# Reshaping a minibinder against hydroxyquinol 1,2-dioxygenase

The target is hydroxyquinol 1,2-dioxygenase from Acinetobacter, possibly just one domain of it.

Target sequence: MSAYTTKLGSLENYEKGSIQIIQGEATNYAFSNIFEVAAMSKPYEKTVVGMNLKFVIESVLAEGQSAWYTASHDEFVIVMDGEVRVDYLKLNDPIISQDQEGTHLAGERPDGVPMGYVVLKKGHQAILPVGSAYRFEASKKSVMLIQTIKGPLSVEKWNDICIK

Starting binder: STEEKIKLFQEAIEALEKGELEEFLKTLNKEDRDLAISFLIIYAHMYKSNEEGFDFQDFLKYIAKILKDLD

Backbone model:
Amino acid sequence: MSAYTTKLGSLENYEKGSIQIIQGEATNYAFSNIFEVAAMSKPYEKTVVGMNLKFVIESVLAEGQSAWYTASHDEFVIVMDGEVRVDYLKLNDPIISQDQEGTHLAGERPDGVPMGYVVLKKGHQAILPVGSAYRFEASKKSVMLIQTIKGPLSVEKWNDICIK
Amino acid sequence: STEEKIKLFQEAIEALEKGELEEFLKTLNKEDRDLAISFLIIYAHMYKSNEEGFDFQDFLKYIAKILKDLD
């Protein structure tokens, strides 16, 4: 089970515990404050704050209405602060192929039928299921964490978000 | 300071490993708590996800519960 041990610069001199970085580049393990990353982001900018192989967690500022999104796999969202409405459409046909990884834009009027909505407050979570398009709406600035696969909308700006 | 953040990170990991995480988080002011939570999520995603018996989504649900309790 054990693999490589990699030390980040800021972690090399800590006094207790140990962290083994199994895989990836050191910048993928930089300490980021998810709340600060969202605060300095444009609405719905999907900034990667963690990456393990192709899987990412993204910090996202929710404010106003997002575009419609879709993915060829399930995704997971948790509201870290604030309140976010998620609208769902059951797509009549896939917009992207199964081998297109990560979150993609689903267009301005995805071809699907409404399949409901949820309102997520701090600590609430939801699945963003394959076969759907979804759209976020927040009347006040809110912070979301999205677990997904790295894709074309994922933003990597590690130098800007590392712990200072 | 960076040194203070590293120490906070080390303490958060230790608390998680000892099963004392919620108690530890309650001792922190909001700024330090937000940072510790952020780090633990990133740590769990990068490190703990490869351990047998660990489920990252279950960990996120656990954090979600703590977030609700911390108001």
């Amino acid at each position: 089970m054990s693999a490589y041990t990699t030390k980040l610069g800021s972690l090399e001199n800590y006094e207790k515990g140990s962290i083994q970085i199994i895989q990836g580049e050191a910048t993928n393990y930089a300490f980021s404050n998810i709340f600060e990353v969202a605060a300095m982001s444009k609405p719905y900018e999907k900034t990667v704050v963690g990456m393990n192989l192709k899987f990412v967690i993204e910090s996202v500022l929710a404010e106003g209405q997002s575009a419609w999104y879709t993915a060829s796999h399930d995704e997971f969202v948790i509201v870290m602060d604030g309140e976010v409405r998620v609208d769902y459409l059951k797509l009549n046909d896939p917009i992207i192929s199964q081998d297109q990884e990560g979150t993609h834009l689903a267009g301005e009027r995805p071809d699907g039928v409404p399949m409901g909505y949820v309102v997520l407050k701090k600590g609430h979570q939801a699945i963003l299921p394959v076969g759907s398009a979804y759209r976020f709406e927040a009347s006040k600035k809110s912070v979301m964490l999205i677990q997904t696969i790295k894709g074309p909308l994922s933003v990597e700006k590690w130098n800007d978000i590392c712990i200072k | 300071s960076t040194e203070e953040k590293i120490k906070l990170f080390q303490e958060a990991i230790e608390a998680l490993e000892k099963g004392e995480l919620e108690e530890f988080l309650k001792t922190l002011n909001k700024e330090d708590r937000d940072l510790a939570i952020s780090f633990l999520i990133i740590y769990a995603h990068m490190y703990k996800s490869n351990e047998e018996g660990f489920d990252f989504q279950d960990f996120l649900k656990y954090i979600a519960k703590i977030l609700k309790d911390l108001d």

The site spans the target's helix-and-loop stretch from A30 to E36, strands bearing V49 to I57, F76, M80 and Q147, and an edge at K122. The 71-residue minibinder meets it with helices 1, 3 and 4. All structures and binding outcomes here are computed predictions, and none comes from an experiment.

Each step makes a few swaps in the current lead, the best binder so far, and is judged against it. Residues belong to the binder unless marked as the target's.

## Step 1: F to Q at position 9, Y to F at 47, F to M at 56

Predicted binding is greatly reduced. In the starting design, F9 on helix 1 rests on target F31, Y47 on helix 3 meets target I19, and F56 on helix 4 covers target I57 and Q147. The variant has no reliable pose. Losing two aromatic rings may cost packing, but no single swap can be blamed.

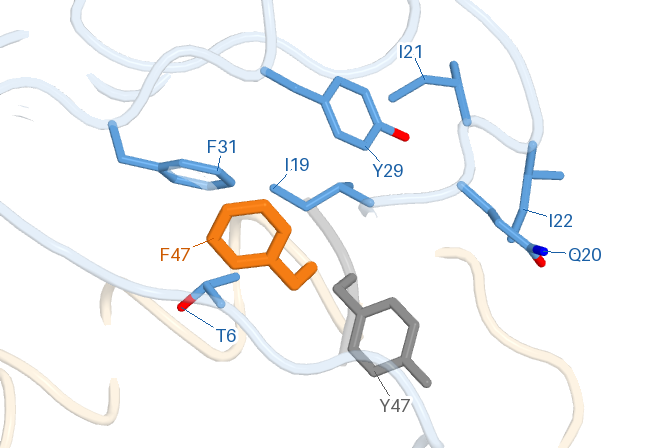
Y to F at position 47 near target I19 and Y29, with the old side chain gray, the new one orange and target residues blue. Throughout, dashed lines are the polar contacts of just the one model drawn; only those that persist from model to model count as bonds in the text.

## Step 2: F to Q at position 9, D to N at 34, F to Y at 56

Again predicted binding falls sharply, and the binder cannot be placed with confidence. D34 on helix 3, which lies against target F35, loses its charge. Position 56 keeps a ring but gains a hydroxyl, which may sit poorly beside nonpolar target I57.

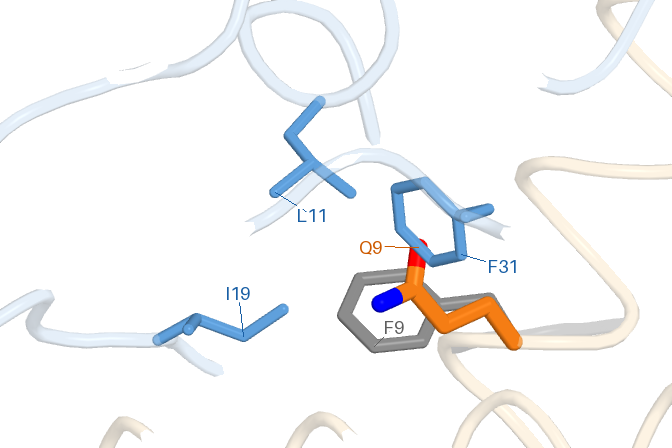
F to Q at position 9, overlaid on the lead's pose near target I19 and F31.

## Step 3: E to K at position 51, F to V at 56, L to A at 70

These swaps strongly reduce predicted binding, leaving no dependable pose. Loop residue E51 has no lasting target contact, and L70 on helix 4 only grazes target K122. Suspicion therefore falls on position 56, where valine may be too short to span target I57 and Q147.

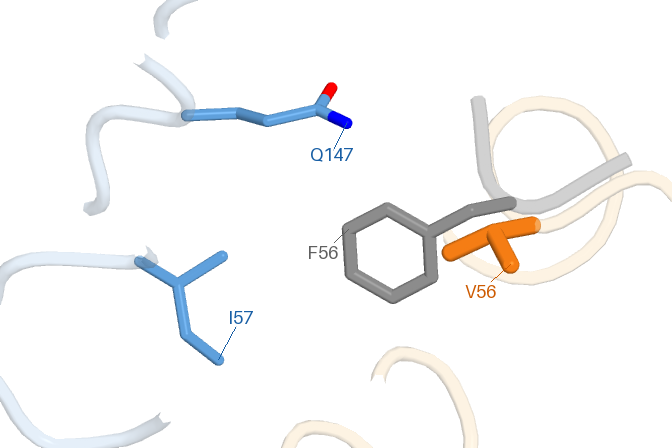
F to V at position 56, overlaid beside target I57 and Q147.

## Step 4: F to L at position 9, S to I at 38, F to I at 39

Predicted binding drops steeply, and the new contacts are uncertain. In the lead, F9 and F39 both touch target F31, while S38 on helix 3 hydrogen-bonds to the backbone of target I34. Isoleucine has no hydroxyl for that bond and may also crowd the spot.

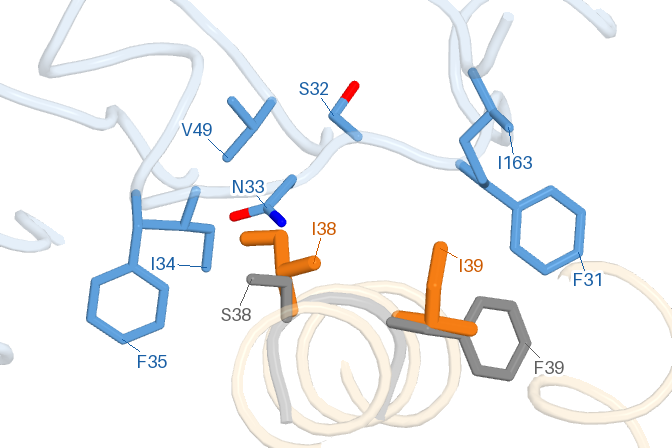
S to I at position 38 and F to I at 39, overlaid near target F31 and I34.

## Step 5: H to L at position 45, A to F at 64, D to N at 71

The result is a large reduction in predicted binding, without a trustworthy pose. H45 on helix 3 nestles among target M51, N52, F55, V56 and I57, a surface leucine may cover less well. A64 on helix 4 sits against target I78 and G123, where a ring may not fit. Terminal D71 only brushes target K122.

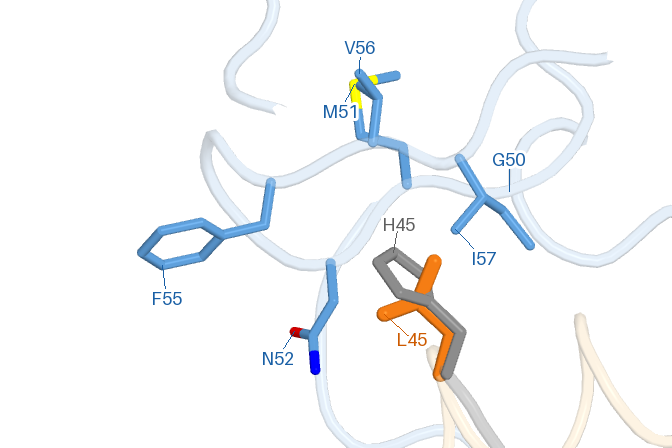
H to L at position 45, overlaid among target M51, N52 and I57.

## Step 6: E to V at position 14, F to Q at 56, D to E at 71

Modelled binding is much reduced, and no clear placement emerges. E14 on helix 1 and D71 contribute little direct contact. The likeliest cause is trading the F56 ring for a polar amide against target I57.

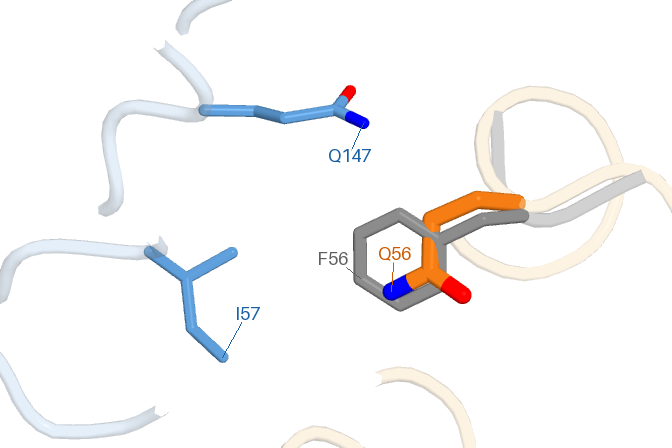
F to Q at position 56, overlaid beside target I57 and Q147.

## Step 7: I to K at position 37, F to M at 39, D to H at 71

Predicted binding suffers heavily. On helix 3, I37 skims target M80 and F39 leans on target F31. The swaps bring a charge near the first and take a ring from the second, though without a credible pose neither explanation can be checked.

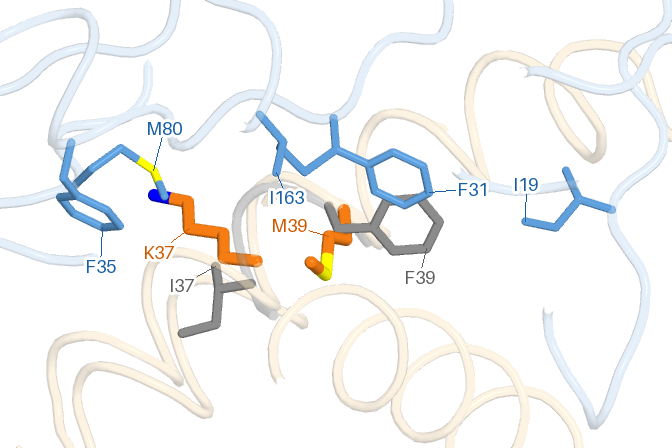
F to M at position 39 and I to K at 37, overlaid near target F31 and M80.

## Step 8: T to R at position 2, F to R at 9

Predicted binding is improved, and this variant becomes the current lead. On helix 1, R2 lies against target K164, which threonine hardly reached. R9 keeps the contact with target F31, so a ring is not essential there.

Elsewhere, F39 gains target I163 and D71 forms a salt bridge with target K122, while L60 leaves target F76. The benefit may come from these shifts as much as from either arginine.

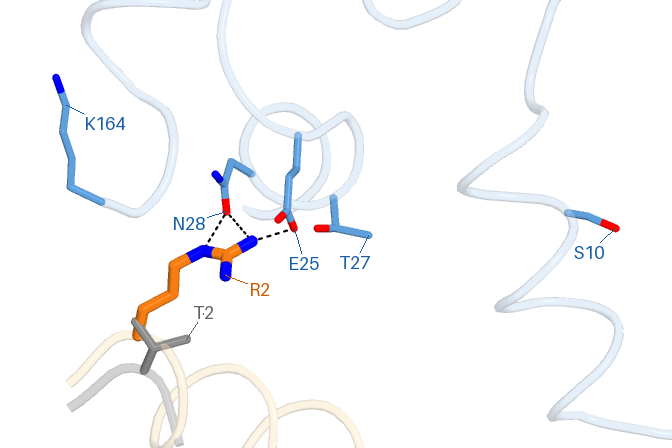
T to R at position 2, near target T27, N28 and K164.

## Step 9: R to K at position 2, I to N at 42, D to E at 71

Against the new lead, predicted binding is greatly reduced and the pose is unresolved. The swaps at 2 and 71 preserve charge. The bigger chemical change is on helix 3, where I42 fits against target A30, F31, S32 and V49, and polar asparagine probably suits that largely nonpolar patch poorly.

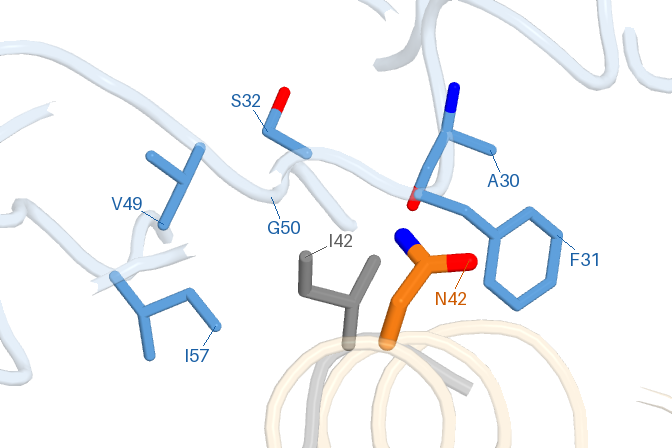
I to N at position 42, overlaid among target A30, F31, S32 and V49.

## Step 10: H to S at position 45, A to Y at 64

This pair cuts predicted binding severely, with no convincing pose. Serine offers much less surface than H45 to target M51, N52, V56 and I57, while tyrosine adds bulk against target G123. As in step 5, both positions change together, so their effects cannot be separated.

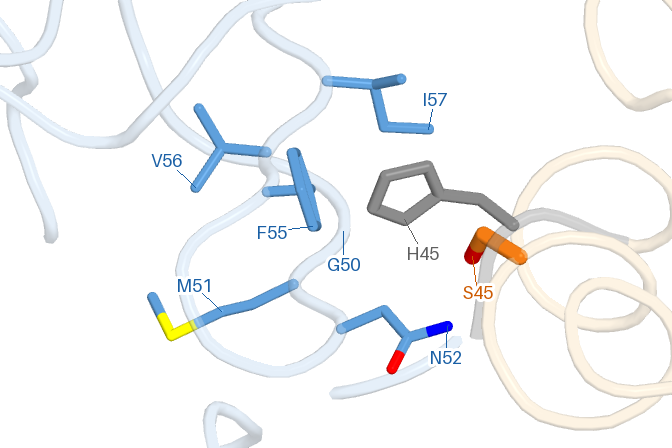
H to S at position 45, overlaid among target M51, N52 and V56.

## Step 11: I to L at position 6, F to Q at 39, K to Q at 61

Predicted binding improves, and all three swaps carry forward. Q39 still touches target F31 and, although it gives up target I163, adds hydrogen bonds to the backbone of target A30 and S32. An amide can satisfy backbone groups as a phenyl ring cannot, which plausibly explains the gain. L6 on helix 1 newly grazes target A30, and position 61 on helix 4 stays in faint contact with target Q125.

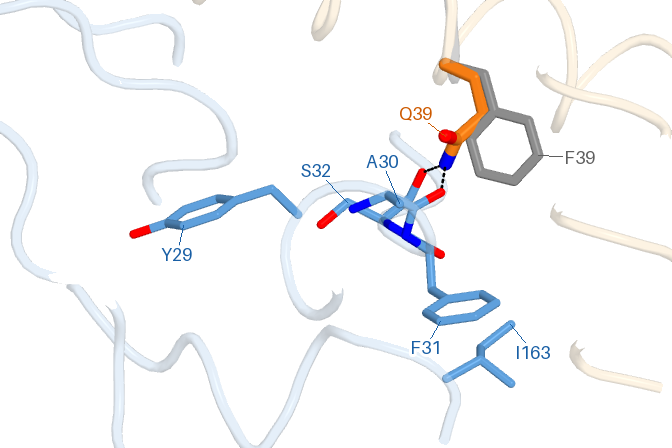
F to Q at position 39, beside target A30, F31 and S32.

## Step 12: S to A at position 38, Q to M at 39, Y to L at 62

A large loss of predicted binding follows, and the binder's placement is uncertain. Y62 on helix 4 has no steady partner on the target. The other swaps remove the groups that bond to the backbone of target A30, S32 and I34, suggesting that similar size is no substitute for polarity here.

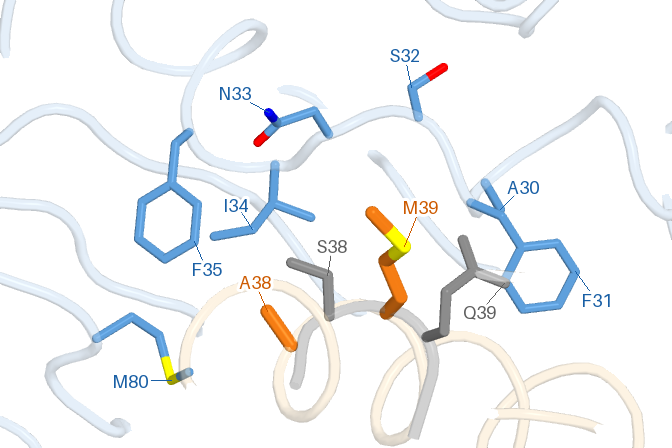
S to A at position 38 and Q to M at 39, near target A30, S32 and I34.

## Step 13: H to F at position 45, M to E at 46, Y to E at 47

Predicted binding is improved, making this helix 3 variant the current lead. F45 retains histidine's contacts, including the hydrogen bond from its own backbone to target N52, and adds target G50, F55 and Q147. The larger ring appears to cover the strand surface more fully.

M46 touched target Y29 and G50. E46 keeps the latter, forms a salt bridge with target K16 and hydrogen-bonds to the backbone of target M51. E47 loses tyrosine's contact with target Y14, and I41, L67 and K68 shed some packing. The gains at 45 and 46 presumably outweigh these losses.

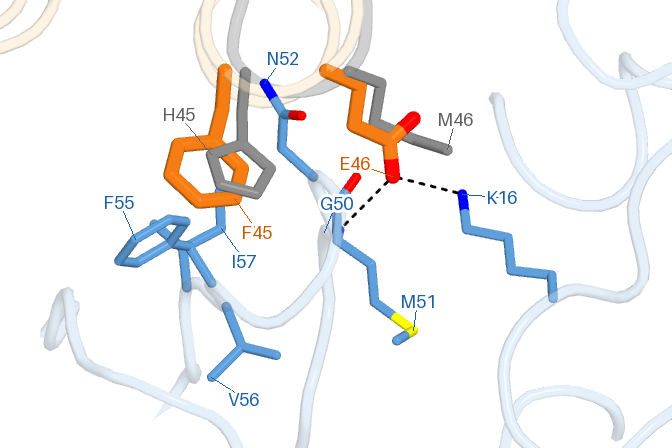
H to F at position 45 and M to E at 46, near target K16, M51 and I57.

## Step 14: R to S at position 2, K to L at 5, Q to F at 39

Predicted binding is essentially unchanged, so the lead stays. R2 and K5 both touch target F31, whereas S2 just brushes target N28 and L5 settles on target I163. F39 exchanges glutamine's hydrogen bonds for contact with target I163 while keeping target F31. New nonpolar packing may offset the lost bonds.

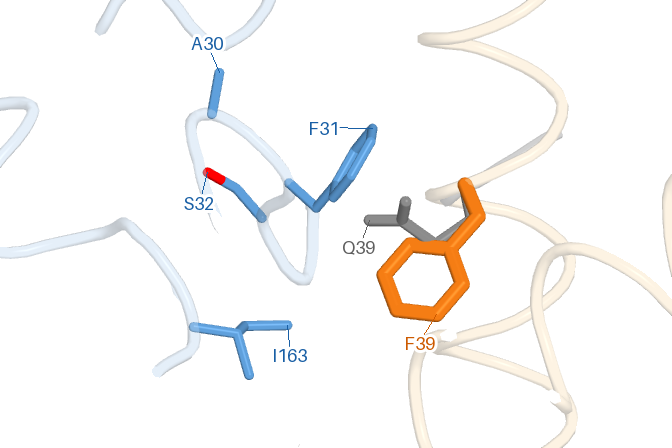
Q to F at position 39, near target F31, S32 and I163.

## Step 15: S to L at position 38, I to Y at 41, F to Q at 56

Here predicted binding is far lower, with no reliable pose. The swaps remove the hydroxyl that bonds to target I34, enlarge a helix 3 residue set against target I34 and M80, and take the ring off target I57. Any of these could be responsible.

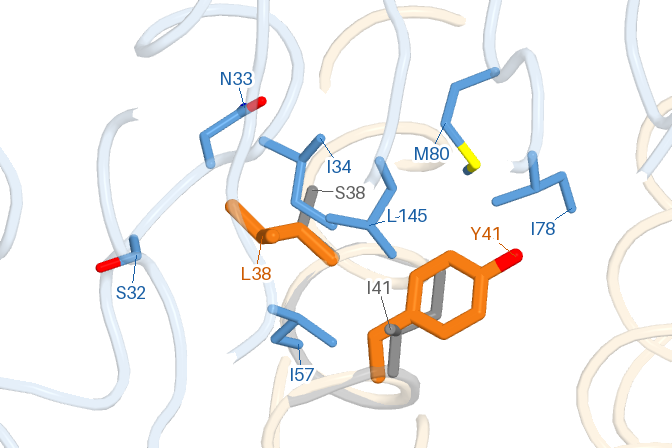
S to L at position 38 and I to Y at 41, overlaid near target I34 and M80.

## Step 16: R to V at position 2, I to Y at 41

Predicted binding is sharply reduced. Position 2 moves from target F31 to target T27, while Y41 keeps target I34 and M80 and adds target L145. L60 gains target Q125, but K68 and D71 lose their packing against target G123 and K122. Tyrosine's bulk might displace the binder's far end, although the contacts do not clearly explain so large a drop.

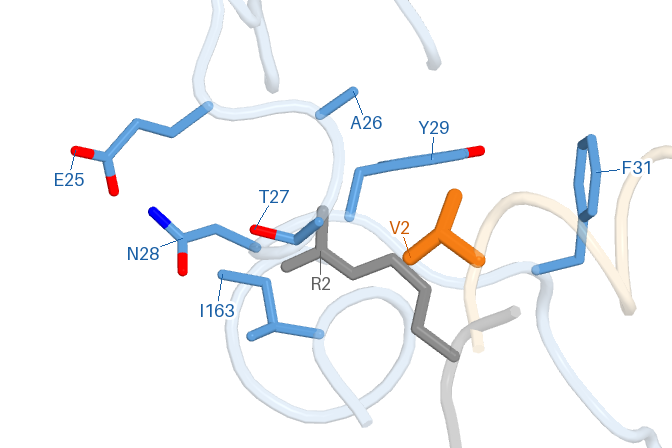
R to V at position 2, near target T27 and F31.

## Step 17: S to M at position 38, I to E at 42, K to Y at 68

Computed binding falls far below the lead's, and the pose is undetermined. Methionine cannot replace serine's bond to target I34. Glutamate probably buries a charge where I42 meets target S32, and the effect of replacing K68, on helix 4 against target G123, is unknown.

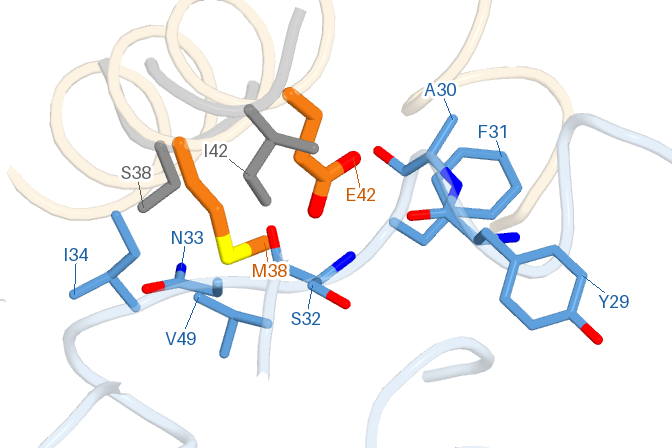
S to M at position 38 and I to E at 42, overlaid near target S32, I34 and V49.

## Step 18: Q to F at position 39, E to Y at 46

This combination reduces predicted binding. Y46 keeps the bond to target M51 and spreads onto target I19, Y29 and A30, but forfeits the salt bridge with target K16. F39 loses glutamine's hydrogen bonds, and F45 loses its bond to target N52. Since F39 is tolerated alongside other swaps in step 14, the missing charge is a reasonable suspect.

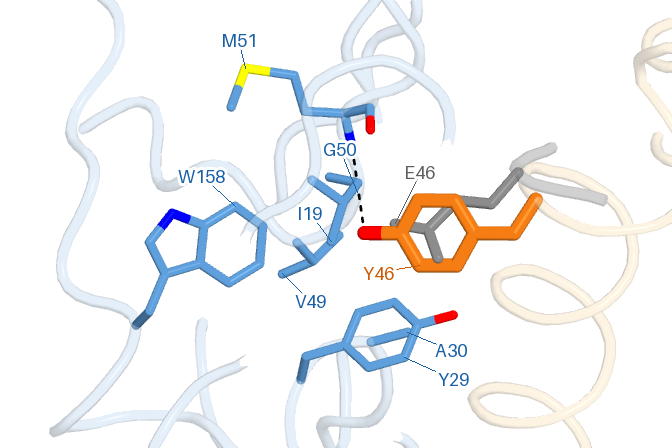
E to Y at position 46, near target I19, Y29 and M51.

## Step 19: E to H at position 17, E to F at 46, S to Q at 49

Predicted binding is greatly reduced. Position 17 on helix 1 still lacks a steady contact, and position 49 on helix 3 still only skims target N52. F46 turns to target I21 and Y29, giving up both the salt bridge to target K16 and the bond to target M51, while F45 loses target Q147. Aromatic packing seems a poor replacement for those polar links.

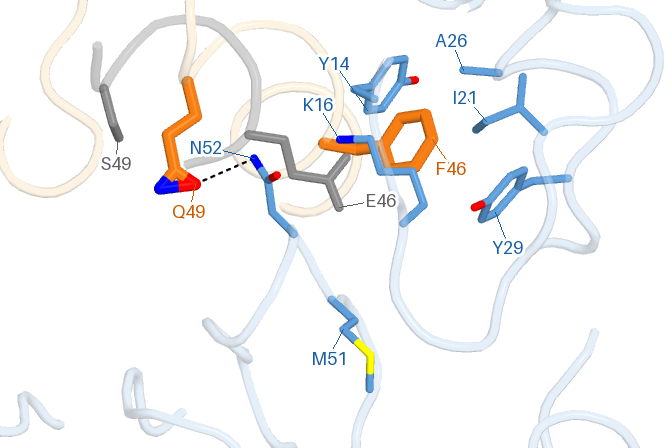
E to F at position 46 and S to Q at 49, near target K16, I21, Y29 and N52.

## The final design

The best design comes from step 13, with predicted binding greatly improved over the start. It carries R2 and R9 from step 8, L6, Q39 and Q61 from step 11, and F45, E46 and E47 from step 13.

Final sequence: SREEKLKLRQEAIEALEKGELEEFLKTLNKEDRDLAISQLIIYAFEEKSNEEGFDFQDFLQYIAKILKDLD

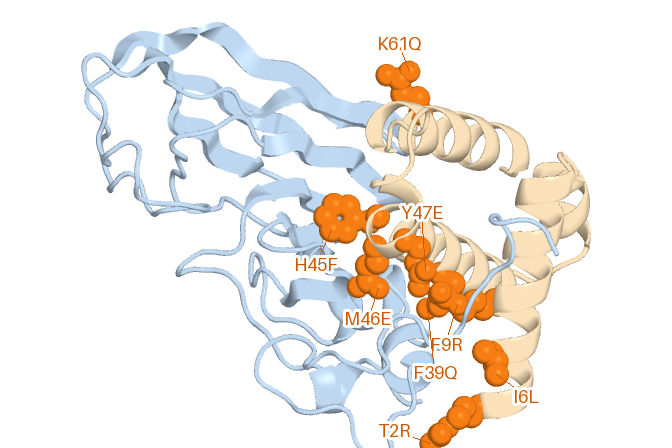
The final complex, with the target pale blue, the binder pale orange and side chains that differ from the start as orange spheres.

## What this target wants from a binder

Every step combines swaps, so preferences at single positions are inferences. The predictions favor an interface centered on helix 3, with polar side chains matched to the target's backbone: serine at 38 for target I34, and glutamate at 46 for target M51 and the charge of target K16. Glutamine at 39 suits target A30 and S32, though phenylalanine can serve in some combinations.

For packing, they favor isoleucine at 41 and 42, and phenylalanine at 45 and 56 around target I57 and Q147. The best design also keeps a small alanine at 64 against target G123, aspartate at 71 beside target K122, and long helix 1 side chains around target F31.

The changes to avoid are those that recur when predicted binding falls: replacing S38 or F56, putting a polar or charged residue at 42, removing the ring at 45, and placing aromatic side chains at 41, 46 or 64.